The target is a response regulator receiver domain-containing protein from Reichenbachiellaceae.

Target sequence: METLTAEERAERRAARRAARQAARVEKEYTILYVDDEMPNLRGFKSTFRRLYNVHTALGPQEALEVIKKEKIDLIVTDHRMPHMSGVELLKDVFSSHPEMKRMILSGFIKRADLYETIGDFGIHDFVTKPWDFDDLNAIFQRILTTDAEVKDFSKLG

Starting binder sequence: MKTVTPEERAEYLAALAEFRRYMNSDDPRDQRKADAALRKMIHLSNRFIGEAGGRELRRIYREAMAQ

Predicted structure:
Amino acid sequence: METLTAEERAERRAARRAARQAARVEKEYTILYVDDEMPNLRGFKSTFRRLYNVHTALGPQEALEVIKKEKIDLIVTDHRMPHMSGVELLKDVFSSHPEMKRMILSGFIKRADLYETIGDFGIHDFVTKPWDFDDLNAIFQRILTTDAEVKDFSKLG
Amino acid sequence: MKTVTPEERAEYLAALAEFRRYMNSDDPRDQRKADAALRKMIHLSNRFIGEAGGRELRRIYREAMAQ
């Protein structure tokens, strides 16, 4: 028997309002996705533009230009790209914008090489392609809603 | 100067053992286990960026991977 009191109904309405409000706050975050394949850029943007302000870049050079023009909260990059790997791009980002959150999203990972290359600058997470929407979005929400400075990654580990 | 606690060392060693066990497999299920282990290692390493603990974790990693 689920006869709700007026107070219980009010609590349910408040929870729904809070959930809608949280979704609107999440859209206030800006994600830059970097990949050298246009279909991957289109797929990512199509999937996530309802939840986030999404920018895309067709490779590392374009990504660096976008970062100069836009405030980016999270950069998500493919690893294998011509001329500059995703990890090399994230090292540059760490040097110039240490507050920006950093992720790798890759279809090919030689895992030991990835870990060794990351070294001391750190990344917030990595995910392999093909990605699952629920898993990837849960990671995004955790990373974006944590107000940690670069040197305080302990909340993510 | 931040150093690794015994609990953090044990957690890292466990993740590293899982990583070594599955990292070279072509089986997708093993690949997911290797990814999960690697993620734990990265998250632990992130706690020590620029700290003595980071050097300790890298030493542990290098010693294990040399075997």
């Amino acid at each position: 028997m689920e006869t709700l009191t007026a107070e219980e109904r009010a609590e349910r309405r408040a929870a729904r309002r809070a959930a809608r409000q949280a979704a609107r706050v999440e859209k206030e975050y800006t994600i830059l996705y970097v990949d050298d394949e246009m279909p991957n850029l289109r797929g990512f943007k199509s999937t996530f533009r309802r939840l986030y302000n999404v920018h895309t870049a067709l490779g590392p050079q374009e990504a660096l230009e976008v970062i100069k023009k836009e405030k980016i909260d999270l950069i998500v990059t493919d690893h294998r790209m011509p001329h500059m790997s995703g990890v090399e791009l994230l090292k540059d980002v760490f040097s110039s914008h240490p507050e920006m959150k950093r992720m790798i999203l890759s279809g090919f990972i030689k895992r030991a090489d990835l870990y060794e290359t990351i070294g001391d600058f750190g990344i917030h997470d990595f995910v392999t392609k093909p990605w699952d929407f629920d898993d990837l979005n849960a990671i995004f929400q955790r990373i974006l809603t944590t107000d940690a400075e670069v040197k305080d990654f302990s909340k993510l580990g | 100067m931040k150093t690794v606690t015994p609990e953090e060392r044990a957690e890292y060693l466990a993740a590293l053992a899982e990583f070594r066990r599955y990292m070279n497999s072509d089986d997708p299920r093993d690949q997911r286990k290797a990814d999960a282990a690697l993620r734990k290692m990265i998250h632990l390493s992130n706690r020590f960026i620029g700290e003595a603990g980071g050097r300790e974790l890298r030493r542990i990693y290098r010693e294990a991977m040399a075997q």

All structures and binding outcomes here are computational predictions, not measurements.

## Variant 1: S45N

What happens when S45N puts an amide in the binder's second helix?

Result: The variant ranks better and becomes the working design. S45 hydrogen-bonds to target Y115, whereas N45 only grazes target Y115 and G119. Binder R39 and R58 gain packing against target F126 and D120, respectively. These indirect changes may help, since the contacts at position 45 do not explain the gain.

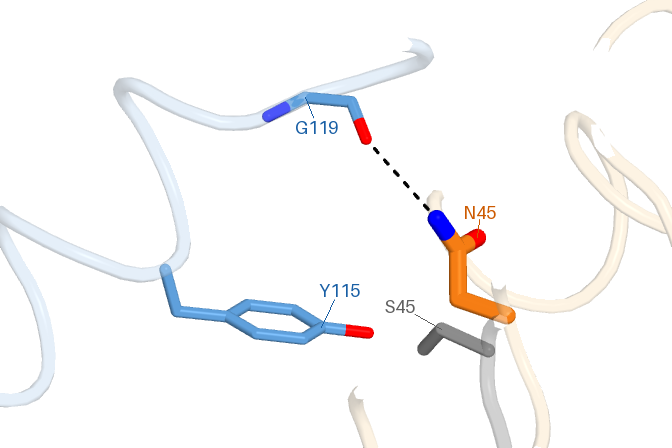
S45N beside target Y115 and G119, with the old side chain gray, the new one orange and target residues blue. Here and below, any dashes link polar atoms that lie close in one sampled model; the text goes by what most predictions agree on, which may be fewer bonds.

## Variant 2: Y12F/Y61L

How does the binder respond to Y12F/Y61L, replacing tyrosines in its first and third helices?

Result: The pair is inferior by the score. Both new residues pack against target Y115, but neither side chain can hydrogen-bond. Binder Y12's bond to target Y115 and binder Y61's bond to target E116 disappear, and the pose shifts. Either mutation could be responsible.

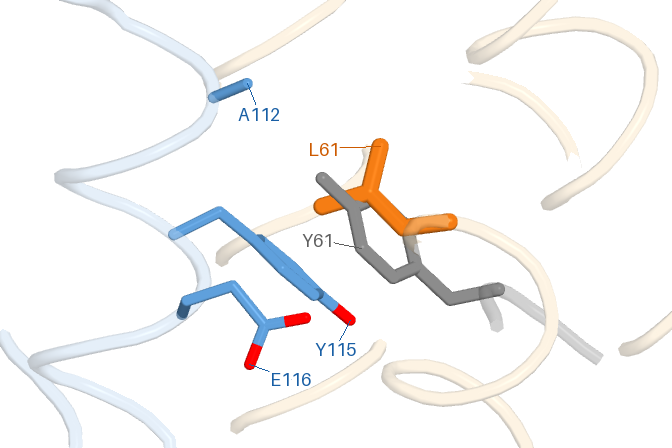
Y61L with target A112, Y115 and E116.

## Variant 3: Y12H

Can histidine stand in for tyrosine in the first helix, as Y12H?

Result: It underperforms in silico. H12 rests against target Y115 without the hydrogen bond, perhaps because it lacks tyrosine's reach. Binder Y61 also trades its bond to target E116 for one to the backbone of target A112.

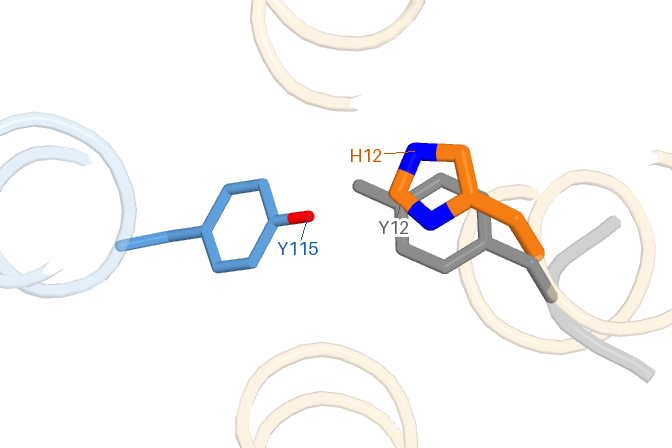
Y12H with target Y115.

## Variant 4: Q31R

What does Q31R do by adding positive charge to the second helix?

Result: The mutation is computed to be unfavorable. Q31 hardly reaches target R111, while R31 lies against it. Repulsion between the two arginines probably outweighs the added contact.

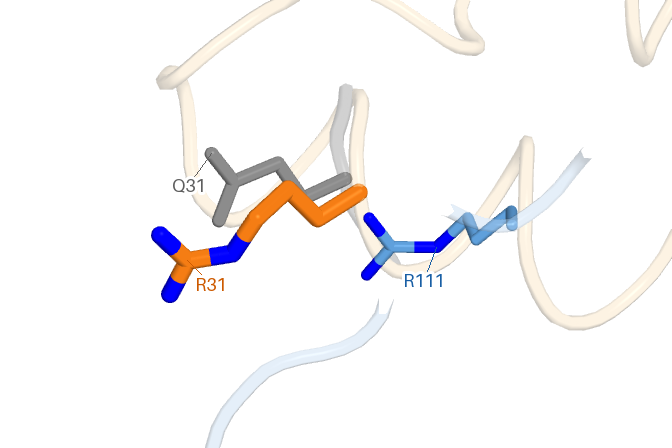
Q31R with target R111.

## Variant 5: N45W

How does N45W fare, bringing a large ring into the second helix?

Result: It ranks far worse. W45 gains packing on target G119 and G122, but binder R58 loses its salt bridge to target D120, and binder F19 loses contact with target A112. The bulk seems to disturb interactions elsewhere.

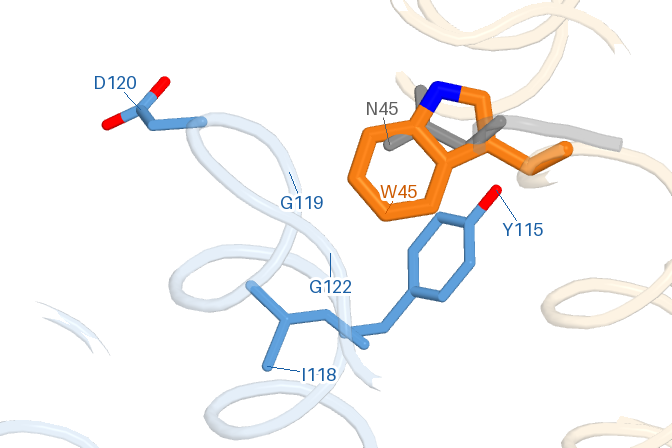
N45W with target Y115, I118, G119, D120 and G122.

## Variant 6: D35K/L38F

What follows from D35K/L38F, a charge reversal and a larger side chain in the second helix?

Result: The pair is far inferior by the score, and no reliable pose emerges. In the working design, D35 forms a salt bridge with target R111, and L38 nestles against target R111, Y115 and F126. Lysine could repel that arginine and phenylalanine could crowd the site, but this variant cannot separate the two.

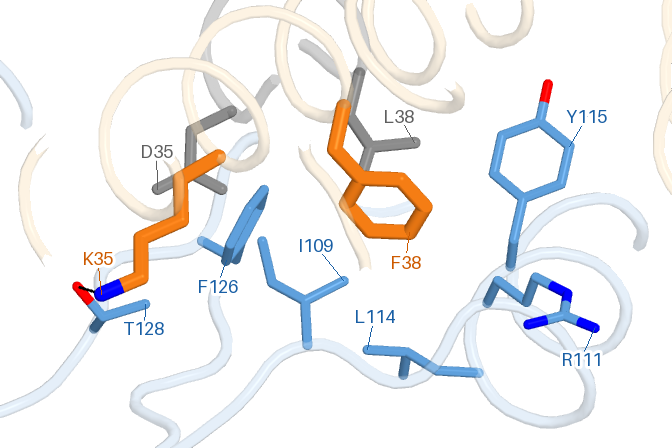
D35K/L38F with target I109, R111, L114, Y115, F126 and T128.

## Variant 7: Y12I/Y61W

Do the first and third helices accept Y12I/Y61W?

Result: The variant underperforms badly in silico, leaving its placement uncertain. Both tyrosine hydroxyls are gone, and with them the groups that can bond to target Y115 and E116. The altered shapes may also matter, and neither mutation can be singled out.

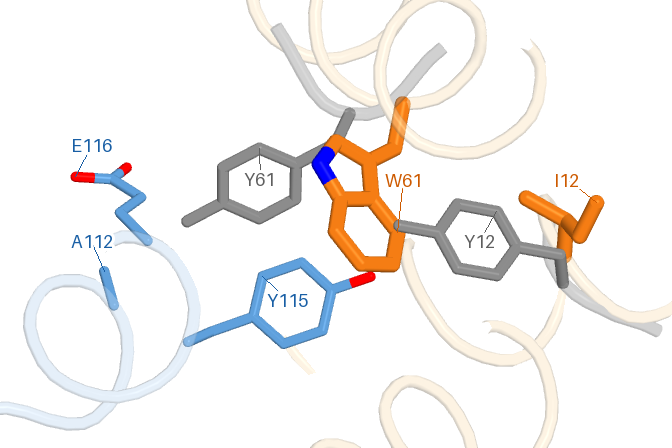
Y12I/Y61W laid onto the earlier design's pose, with target A112, Y115 and E116.

## Variant 8: L38F

What does L38F do alone in the second helix?

Result: It is predicted to destabilize the complex. F38 touches target R111, Y115 and F126, as leucine does. Despite new polar contacts elsewhere, binder D35 and R39 lose packing on target F126, and binder I42 on target Y115, suggesting that the ring displaces its neighbors. The setback is smaller than with D35K/L38F, so D35K probably added to that loss.

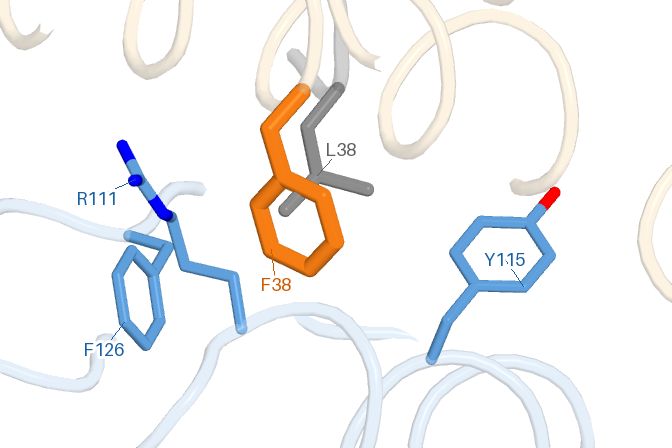
L38F with target R111, Y115 and F126.

## Variant 9: D35Y/N46T

How does the second helix respond to D35Y/N46T?

Result: The pair is computed to be strongly unfavorable. Y35 bonds to the backbone of target I109 and packs on target F126 and T128, but gives up the salt bridge to target R111. T46 keeps asparagine's bond to the backbone of target I123, while its packing moves from target V150 to H124. The missing salt bridge is a plausible cause, though neither mutation is tested alone.

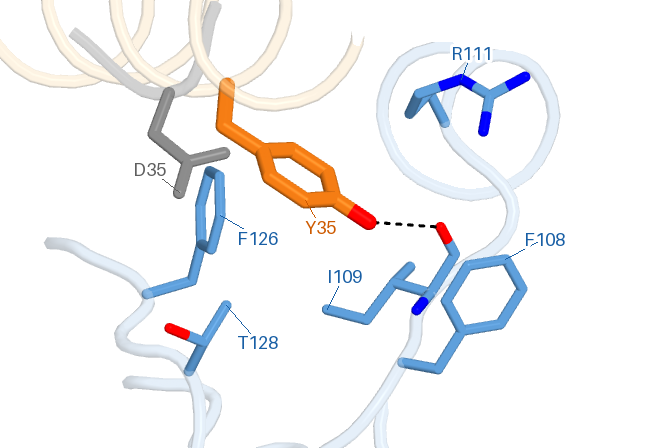
D35Y with target F108, I109, R111, F126 and T128.

## Variant 10: A34D

What comes of A34D, an extra acid in the second helix?

Result: The ranking is essentially unchanged, and the mutation is not kept. A34 only brushes target R111, whereas D34 forms a salt bridge with it. Binder R39 and R58 lose their packing on target F126 and D120, which may cancel the benefit.

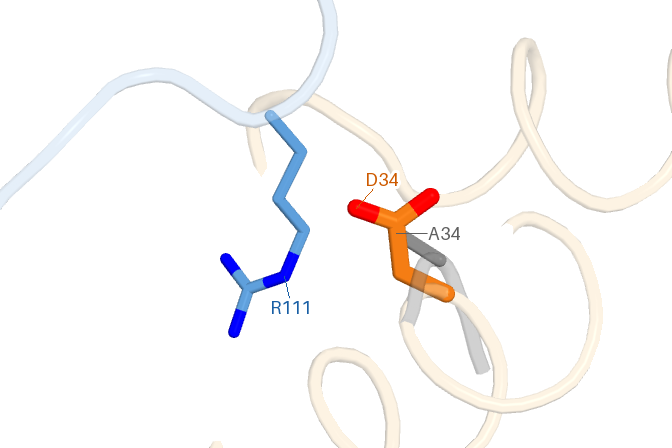
A34D with target R111.

## Variant 11: A34D/I42E

What about two acids in that helix, A34D/I42E?

Result: This variant ranks far worse and has no dependable pose. Since A34D alone is neutral, suspicion falls on I42E. Binder I42 sits against target Y115, I123 and F126, a largely hydrophobic patch where burying a charge should be costly.

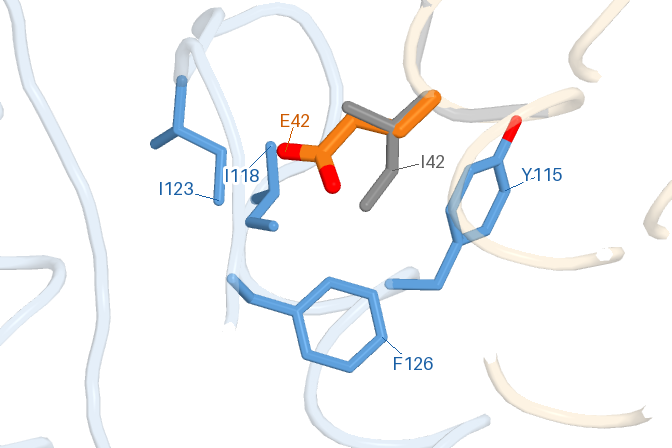
I42E laid onto the earlier design's pose, with target Y115, I118, I123 and F126.

## Variant 12: I49F

Does an aromatic ring suit the loop after the second helix, as I49F?

Result: The variant is inferior by the score. I49 packs against target D120 and F153, while F49 keeps F153 and exchanges D120 for target F121. The contacts offer no clear reason for the decline.

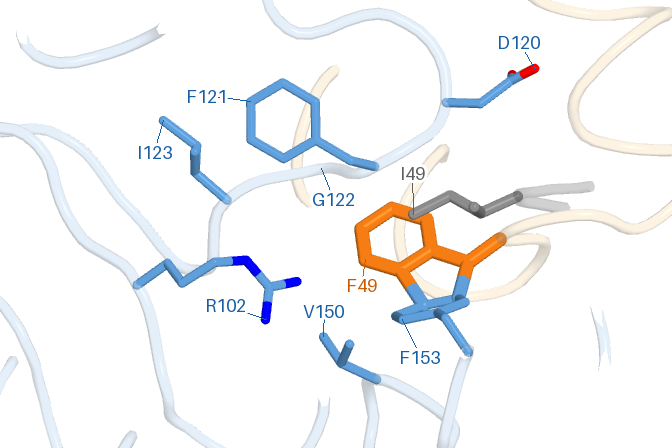
I49F with target R102, D120, F121, G122, I123, V150 and F153.

## Variant 13: G50M

What happens when G50M adds a side chain to the same loop?

Result: It is predicted to destabilize the complex greatly. G50 has no consistent target contact. M50 reaches target F94, but binder Y61 loses its hydrogen bond to target E116. The loop may need glycine's flexibility to position the third helix.

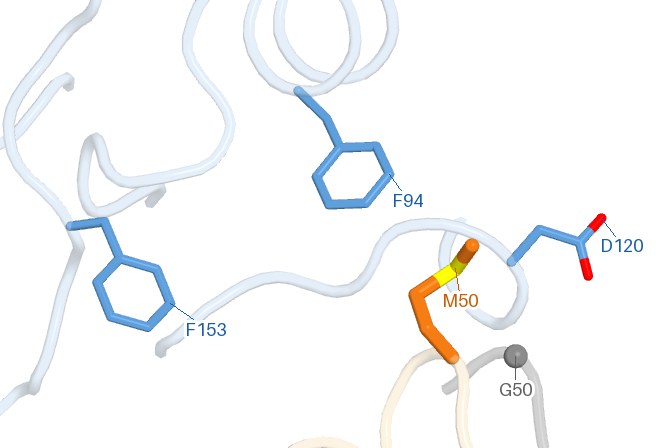
G50M with target F94, D120 and F153.

## Variant 14: M23D

How does an acid fare in the first helix, as M23D?

Result: It outperforms the working design in silico and replaces it. M23 barely reaches target A112, whereas D23 packs against target R111 and forms a salt bridge with it. Binder A34 and the backbone of binder Q31 also engage that arginine. Charge pairing likely helps, although the neutral A34D shows that placement matters too.

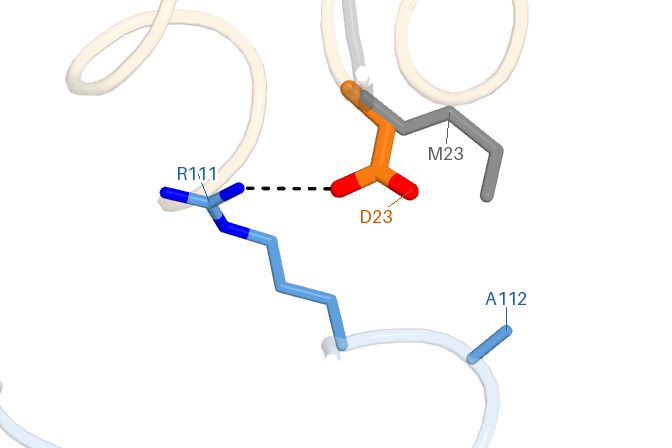
M23D with target R111 and A112.

## Variant 15: R47Q

What is the effect of R47Q, removing a charge from the second helix?

Result: The variant ranks about the same, so R47 stays. Neither side chain holds a lasting contact with the target, which fits the lack of effect.

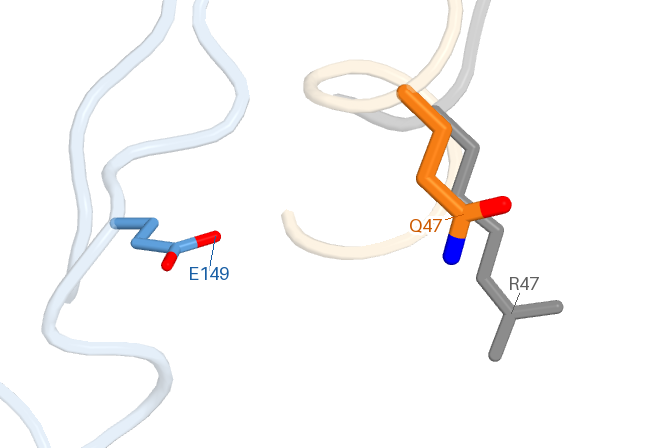
R47Q with target E149.

## Variant 16: A34R

What does arginine do in the second helix, as A34R?

Result: The mutation is computed to be highly unfavorable. A34 now packs against target R111, but R34 finds no stable target partner, and binder D23 loses its salt bridge to R111. As with Q31R, positive charge near this arginine appears disruptive.

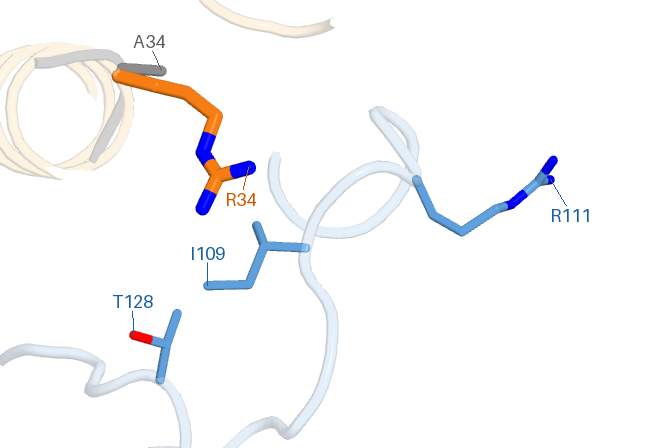
A34R with target I109, R111 and T128.

## Variant 17: K2R/F19L

What follows from K2R/F19L, in the N-terminal loop and first helix?

Result: The pair is superior by the score and is carried forward. Neither residue at position 2 steadily contacts the target, and L19 preserves phenylalanine's packing on target R111 and A112. Binder D23 gains hydrogen bonds to the backbones of both and packs against target K110. The smaller leucine may let D23 settle closer, but neither mutation is isolated.

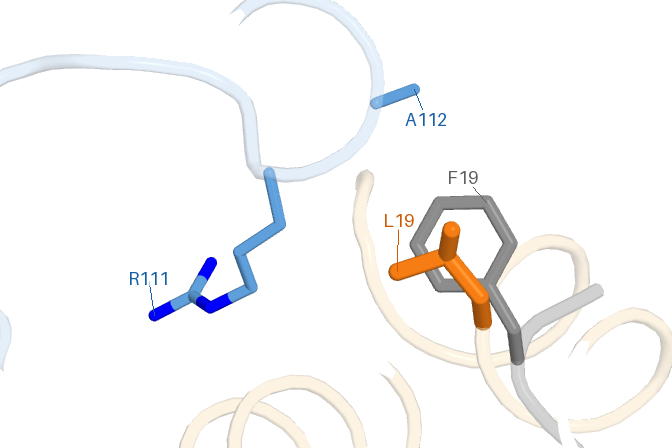
F19L with target R111 and A112.

## The final design

The best design combines K2R/F19L/M23D/S45N. It ranks far better than the start, and its interface is predicted with confidence.

Final sequence: MRTVTPEERAEYLAALAELRRYDNSDDPRDQRKADAALRKMIHLNNRFIGEAGGRELRRIYREAMAQ

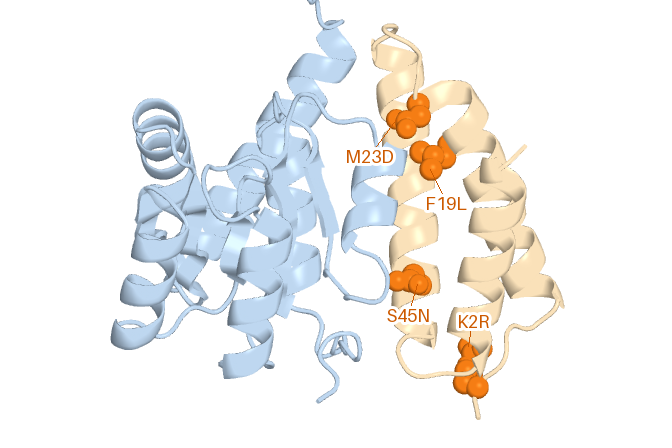
The final complex, with the target pale blue, the binder pale orange and side chains that differ from the start as orange spheres.

## What this target wants

The predictions favor acids at binder positions 23 and 35, paired with target R111, and disfavor arginine nearby at 31 or 34. They favor aliphatic packing, with binder L38 and I42 against target Y115 and F126, and binder L19 against target R111 and A112. A ring at 38 ranks worse, and a charge at 42 appears poorly tolerated.

Tyrosines at binder positions 12 and 61 supply hydrogen bonds to target Y115 and E116, and every variant replacing them ranks worse. Binder R39 and R58 pair with target D125 and D120, though neither position was varied. In the final model, binder N45 and N46 bond to the backbones of target G119 and I123.

Finally, the predictions favor keeping binder I49 and G50 and avoiding tryptophan at 45. Larger side chains at these positions find new contacts, yet each lowers the ranking.